User: What is the target?

Model: It is a YlxR domain-containing protein from an unclassified Candidatus Arthromitus, possibly just one domain. The site spans helices, loops and a little strand, mixing hydrophobic and positively charged side chains.

User: Here is the target sequence: MKAKGILIRKCIGCNERKNKNELIRICRTTSNSVEIDLTYKMEGRGAYICNNNLTCLNDSIKFNKISRALKVEIPSEIVTELQKRIDKF

The starting binder is an antibody Fv: VH: QVQLQQSGPEVVKPGASVKMSCKASGYTSSIYFMHWVRQKPGQGLDWIGYIVLGVDIIDYDEKFKGKATLTSDTSTSTAYMELSSLRSEDTAVYYCARLIIYADIDKQEEYWGQGTLVTVSS VL: DIVMTQSPDSLAVSLGERVTMNCKSSQSLLEKVLNENQLAWYQQKPGQSPKLLIYWASTRESGVPDRFSGSGSGTDFTLTISSVQAEDVAVYYCQQNLYHDTFGGGTKLEIK

In silico complex, binder last:
């Protein structure tokens, strides 16, 4: 149960609880840059979205969920990279 | 401070296409939504779709897929809508609008263009 | 698609009267992550572009007079004007922005 809890996060797009391997982590680093965290271990504030559903990304942008979660405006380059990664699933 | 300036009225014949523009000024965000709304004479507001300037995100109401095409030029902060295969029932005022209803509550902004009248007559 | 139904279609009232108008959606407008109802009210005066009055069902937009208030949640929403002024002659639209940003059919407000 504790190990499962460590592996489980909520998608900020749909609010569903999922295993980390079903999610992409977006991180506001300690230097205030926004990056896609492929390691799930980068230092900084993180937010998670479904890695296989463009609707979750699009809703997150539409409702400003990423910027609210990270307290920083998400760069357009990061949104484009997320689209590419999600589209490949 | 933010202004949306739409292109001028169009009078065209059935079967033609028109491309109208909506230029934003006074806004500096790298990502923002531009909505398009149709209002036929004496009728209500009818959502067409939106395009997000800065990224490749576009969404349409189903009934406008194939009729409307949204594009943008981020370097000039201009959104475009092209309407194809026009018929007399497409005669309407077409608005662009920037809706930031979902931003931080202290920074909500909402602006409408003045509308572009498209008249389709034979 | 989310269908938005407004009632009544029109109202004619005297200056200073309190009015209410209703908006119903075919499904809940509560956005689960934000915990806010994705419902807005717009005013369109004759010959003008629409103007936002209320968002998130009950939050008044900056510069909108206090006589305008919104209420409701889920699928049932109300716009109230506590004391109608001459400049309030307009058509009022509700709009959901949860999916595809659908407008209601409008409620026309006139002065007797």
């Amino acid at each position: 149960m504790k190990a499962k809890g460590i592996l489980i996060r909520k998608c900020i797009g749909c609010n569903e609880r999922k295993n980390k391997n079903e999610l992409i982590r977006i991180c506001r680093t300690t230097s205030n840059s926004v990056e896609i965290d492929l390691t799930y271990k980068m230092e900084g504030r993180g937010a998670y979205i479904c890695n296989n559903n463009l609707t979750c990304l699009n809703d997150s942008i539409k409702f400003n969920k990423i910027s609210r979660a990270l307290k920083v405006e998400i760069p357009s380059e990061i949104v484009t990279e997320l689209q590419k990664r999600i589209d490949k699933f | 401070q933010v202004q949306l300036q739409q292109s001028g009225p169009e009078v065209v014949k059935p079967g033609a296409s028109v491309k109208m523009s909506c230029k934003a000024s006074g806004y500096t965000s790298s990502i923002y939504f531009m909505h398009w709304v149709r209002q036929k004479p004496g009728q209500g507001l009818d959502w067409i779709g939106y395009i997000v300037l800065g990224v490749d995100i576009i969404d349409y109401d189903e009934k406008f897929k194939g009729k409307a095409t949204l594009t943008s030029d981020t370097s000039t902060s201009t959104a475009y809508m092209e309407l194809s295969s026009l018929r007399s029932e497409d005669t309407a005022v077409y608005y662009c609008a920037r809706l930031i209803i979902y931003a931080d509550i202290d920074k909500q902004e909402e602006y409408w263009g003045q509308g572009t009248l498209v008249t389709v007559s034979s | 698609d989310i269908v938005m139904t407004q009632s009544p279609d029109s109202l004619a009232v005297s200056l200073g009267e309190r009015v209410t108008m209703n908006c119903k959606s075919s499904q809940s407008l509560l956005e689960k992550v934000l915990n806010e109802n994705q419902l807005a009210w717009y005013q369109q005066k004759p010959g003008q572009s629409p103007k936002l009055l209320i968002y998130w069902a009950s939050t008044r937009e900056s510069g909108v007079p206090d006589r305008f208030s919104g209420s409701g949640s889920g699928t049932d929403f109300t716009l109230t004007i506590s004391s109608v002024q001459a400049e309030d002659v307009a058509v009022y639209y509700c709009q959901q922005n949860l999916y595809h940003d659908t407008f209601g059919g409008g409620t026309k407000l006139e002065i007797k």

How do they meet?

Model: VH lies against the target from N58 to Q83, while VL gathers around K62, F63 and K65. Binder residues always carry VH or VL here, the others are the target's, and numbering runs sequentially along each chain. The structures are modeled, so every binding effect is a prediction rather than a measurement.

User: The first candidate changes VL K to P at position 32, V to R at 33 and Y to F at 99. VL V33 rests against I12, N15 and K65, VL K32 grazes C14 and N15, and VL Y99 grazes K62. Will the target be bound less tightly?

Model: Yes, far less tightly by prediction, and no reliable pose emerges. Arginine may be repelled by K65, or proline may distort the loop, but their effects cannot be separated.

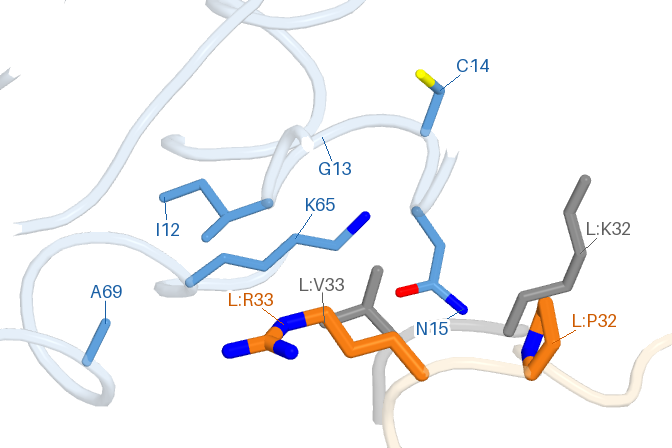
VL V to R at 33 and K to P at 32 are overlaid on the earlier pose near I12, N15 and K65, with old side chains gray, new ones orange and target residues blue. Only one of the repeated predictions is pictured each time, with dashes for its possible hydrogen bonds; the text follows the consensus of the predictions, so the two can differ.

User: Evaluate VH S to R at position 29, F to E at 33 and Y to W at 102. The serine skims E73, the phenylalanine meets I61 and K62, and the tyrosine leans on F63.

Model: It probably underperforms the start by a wide margin, with no dependable placement. A charge against hydrophobic I61 is one plausible cost, and the two enlarged side chains may add crowding.

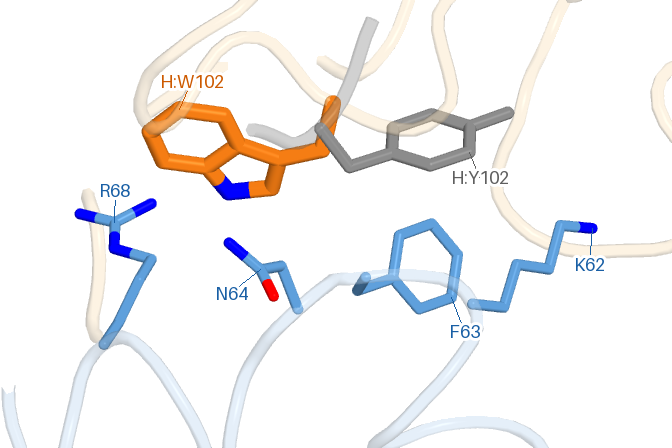
VH Y to W at 102 is overlaid on the earlier pose beside K62, F63, N64 and R68.

User: Any binding benefit from VH D to P at position 106? This CDR-H3 aspartate has no stable target contact.

Model: No predicted benefit, no harm. Proline makes no stable contact either, so the start remains the working design.

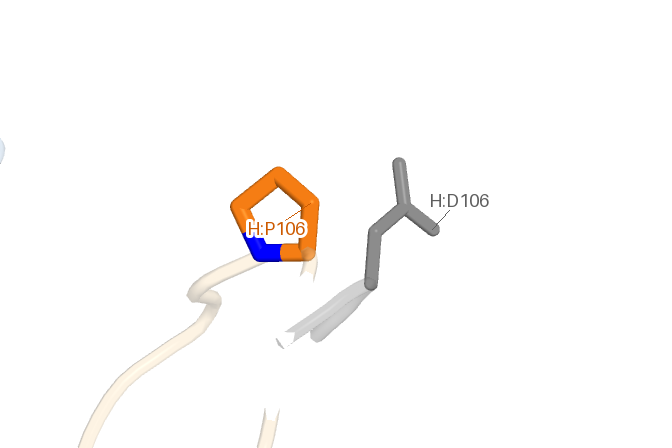
VH D to P at 106 appears with no target residue close enough to draw.

User: Take VH I to E at position 57, with VL L to R at 34 and D to N at 101. The isoleucine contacts N58 and I61, the leucine contacts F63, K65 and R68, and the aspartate forms a salt bridge with K62. Tighter or looser?

Model: Much looser, the model predicts, with no trustworthy pose. Each change could hurt: glutamate replaces hydrophobic packing, arginine faces positive charges, and asparagine cannot form the salt bridge.

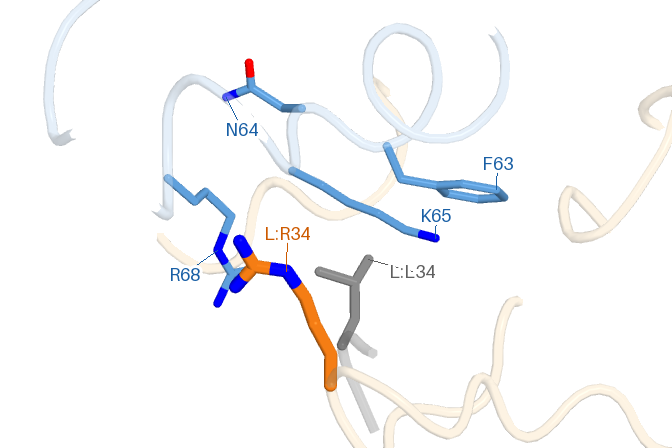
VL L to R at 34 is overlaid on the earlier pose near F63, K65 and R68.

User: Will binding weaken after VH D to N at position 56 and Y to S at 102, plus VL L to N at 34? VH D56 has a backbone hydrogen bond with Q83, and the other two both touch F63.

Model: Yes, it is expected to weaken greatly, and the pose is uncertain. Putting two polar replacements around F63 may deprive its ring of packing.

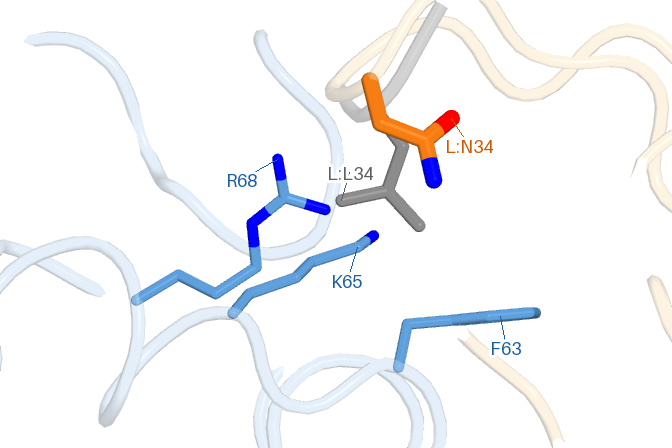
VL L to N at 34 is overlaid on the earlier pose beside F63, K65 and R68.

User: Evaluate VL E to I at position 31 alone. This CDR-L1 glutamate lies against F63 and pairs with K65.

Model: It probably falls far below the working design, and no convincing pose forms. Isoleucine could still pack against a ring, so the missing charge is the likelier cause.

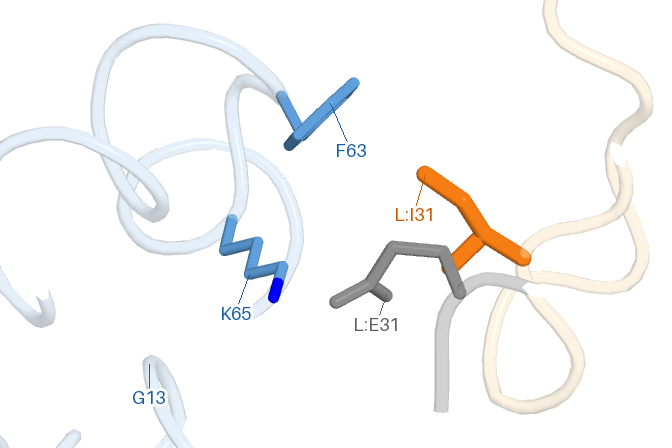
VL E to I at 31 is shown with G13, F63 and K65.

User: Any benefit from VL L to V at position 34, where leucine reaches F63, K65 and R68?

Model: Neither benefit nor harm is predicted. Valine retains only the R68 contact, suggesting that a shorter hydrophobic side chain suffices. The working design keeps leucine.

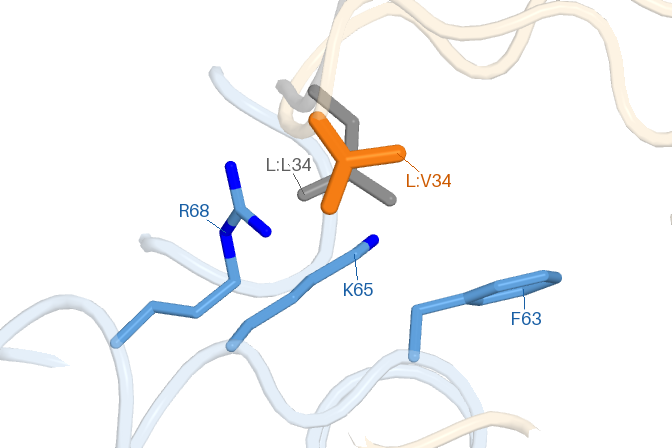
VL L to V at 34 is shown with F63, K65 and R68.

User: Does VL K to S at position 32 tighten or loosen binding? The lysine only brushes C14 and N15.

Model: Neither; modeled binding is about the same. Serine brushes the same pair, so the lysine seems to contribute little. The change is not kept.

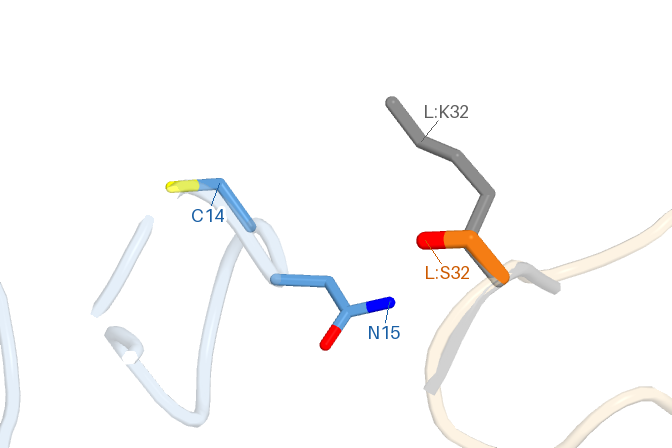
VL K to S at 32 is shown beside C14 and N15.

User: Will the target be held less tightly after VH S to T at position 30, I to P at 31 and L to T at 99? The serine skims E73, the isoleucine sits against S76, and the leucine has no stable contact.

Model: No, more tightly by prediction, and this becomes the working design. VH T30 now packs against E73, VH P31 keeps the S76 contact, and VH T99 remains without a steady partner. Elsewhere, VH S29 gains a backbone hydrogen bond to S76, and VH I101 gains one to N64 along with packing against F63. Threonine's extra methyl and proline's rigidity may settle CDR-H1, though no single change can take the credit.

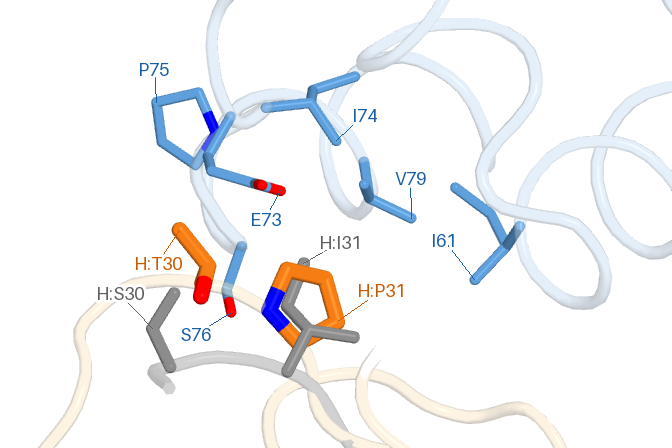
VH I to P at 31 and S to T at 30 are shown near E73, P75 and S76.

User: Evaluate VH D to P at position 106 on this working design, where the aspartate forms a salt bridge with R68.

Model: It probably outperforms the working design, and it is carried forward. Proline has no stable target contact, but VH A103 gains packing against K71 and V72. Proline may shape CDR-H3 in a way that outweighs the lost bridge. The same change is neutral on the starting design, so its value seems to depend on context.

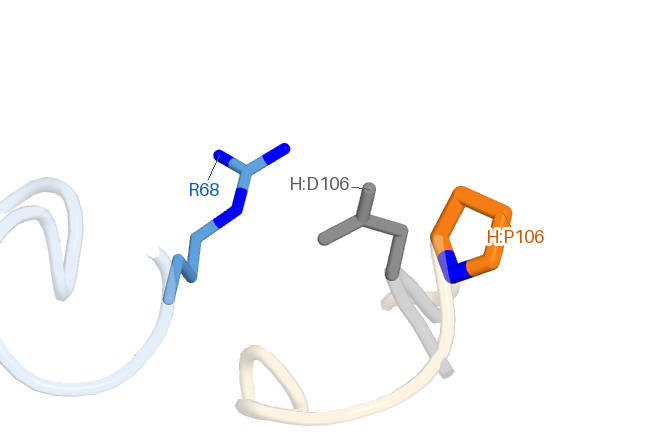
VH D to P at 106 is shown with R68.

User: Any benefit from VH I to Q at position 101 and Y to S at 102, with VL H to G at 100? The isoleucine contacts F63, N64 and R68 and has a backbone hydrogen bond to N64. The tyrosine now just grazes N64, R68 and E73, and the histidine grazes K62.

Model: None; it is a predicted liability. VH Q101 still touches N64, and it and VL G100 each hydrogen-bond with K62. But VH Q101 leaves F63 and R68, and VH A103 leaves K71. The new bonds apparently do not repay the lost packing.

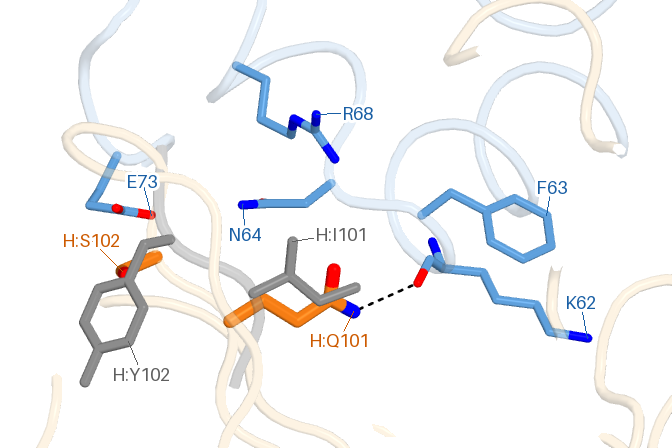
VH I to Q at 101 and Y to S at 102 are shown with K62, F63, N64 and R68.

User: Is binding tighter or looser with only VH I to Q at position 101, replacing that isoleucine against F63, N64 and R68?

Model: Far looser, as computed. Glutamine again touches N64 and bonds to the K62 backbone while giving up F63 and R68, and VL W56 also loses R68. This isolates the change and suggests that the spot needs hydrophobic packing.

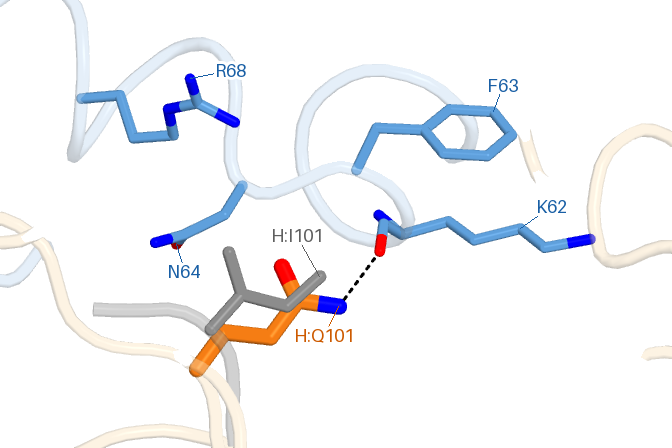
VH I to Q at 101 is shown with K62, F63, N64 and R68.

User: Will binding weaken if VH I to Q at position 101 and Y to S at 102, both beside N64 and R68, come with VL N to D at 37, which lacks a stable contact?

Model: Yes, it is predicted to weaken. VH Q101 keeps only N64, VH S102 makes a backbone hydrogen bond to N64, and VL D37 finds no steady partner. Both candidates pairing glutamine with serine lose less than glutamine alone, so serine may compensate, but each carries a third change.

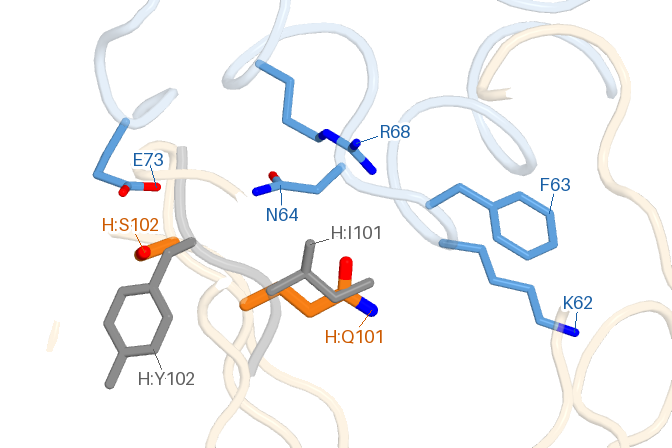
VH I to Q at 101 and Y to S at 102 are shown near F63, N64, R68 and E73.

User: Evaluate VL V to S at position 33, E to Q at 61 and Y to I at 99. The valine meets I12, N15 and K65, the glutamate has no stable contact, and the tyrosine skims K62.

Model: It probably matches the working design, which stays unchanged. VL S33 keeps N15 and hydrogen-bonds to K65, while the other two behave as before. At K62, the VL D101 salt bridge disappears and a backbone hydrogen bond from VL H100 appears. Gains and losses may cancel.

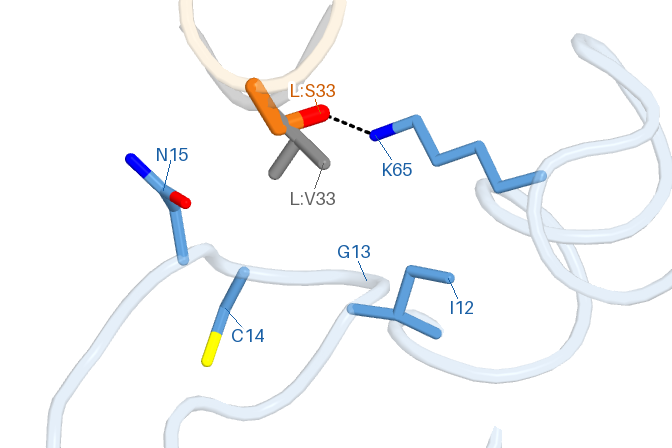
VL V to S at 33 is shown with I12, N15 and K65.

User: Any benefit from VH I to M at position 101 and A to M at 103, with VL K to Y at 32? The isoleucine covers F63, N64 and R68, the alanine nestles among S67, K71, V72 and E73, and the lysine brushes N15.

Model: None; it is a large predicted liability, with no reliable pose. Methionine may be too big for the alanine's niche, although the other changes could contribute.

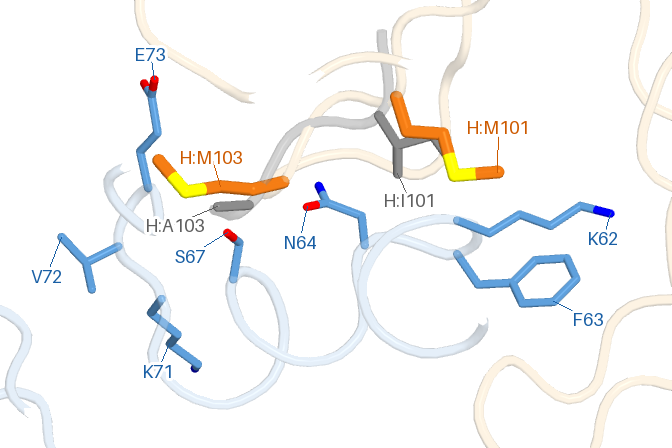
VH A to M at 103 and I to M at 101 are shown near F63, S67, K71 and V72.

User: Tighter or looser with VH G to L at position 54 and Y to D at 102, plus VL Y to W at 99? All three touch lightly: the glycine at S76 and T80, the VH tyrosine at N64, R68 and E73, and the VL tyrosine at K62.

Model: Much looser in the prediction, with no credible pose to explain why. Leucine might crowd the target's helix, or aspartate might repel E73.

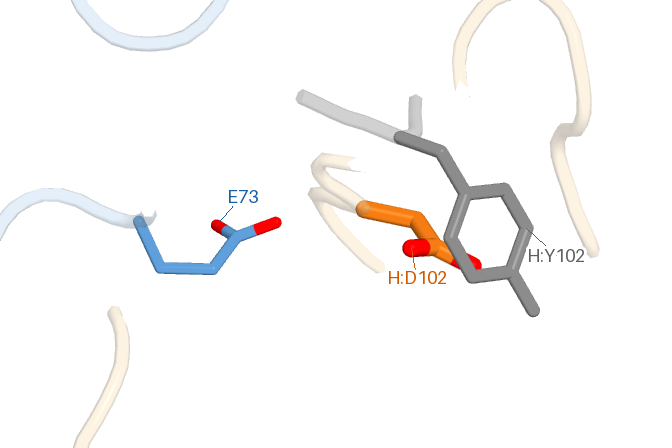
VH Y to D at 102 is shown beside E73.

User: Which design comes out best?

Model: The one with VH S to T at position 30, I to P at 31, L to T at 99 and D to P at 106, leaving VL unchanged. It is predicted to bind far better than the start, with moderate confidence in its interface.

Its sequence is: VH: QVQLQQSGPEVVKPGASVKMSCKASGYTSTPYFMHWVRQKPGQGLDWIGYIVLGVDIIDYDEKFKGKATLTSDTSTSTAYMELSSLRSEDTAVYYCARTIIYADIPKQEEYWGQGTLVTVSS VL: DIVMTQSPDSLAVSLGERVTMNCKSSQSLLEKVLNENQLAWYQQKPGQSPKLLIYWASTRESGVPDRFSGSGSGTDFTLTISSVQAEDVAVYYCQQNLYHDTFGGGTKLEIK

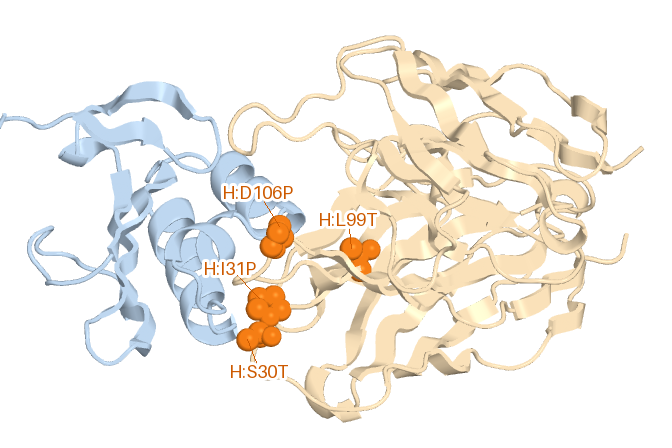
The whole final complex shows the target in pale blue, the binder in pale orange and the changed side chains as orange spheres.

User: What does this target want from a binder?

Model: The predictions favor hydrophobic packing around F63, bordered by acidic partners for the target's positive charges. Single changes make the clearest case for isoleucine at VH 101 and glutamate at VL 31, opposite K65. VL E36 pairs with R68 and VL D101 with K62, though that last bridge appears replaceable.

They also favor keeping VH F33, VH V55 and VH I57 hydrophobic and VH A103 small, although none is tested alone. VH T30, VH P31 and VH T99 help as a group, and VH P106 helps once they are present. Serine is tolerated at VL 32 and, alongside other changes, at VL 33, while VL 34 accepts valine.

The predictions argue against losing the VL 31 charge or making VH 101 polar. More tentatively, they disfavor positive charges at VL 33 and 34, acids against I61, and bulk at VH 54 or VH 103.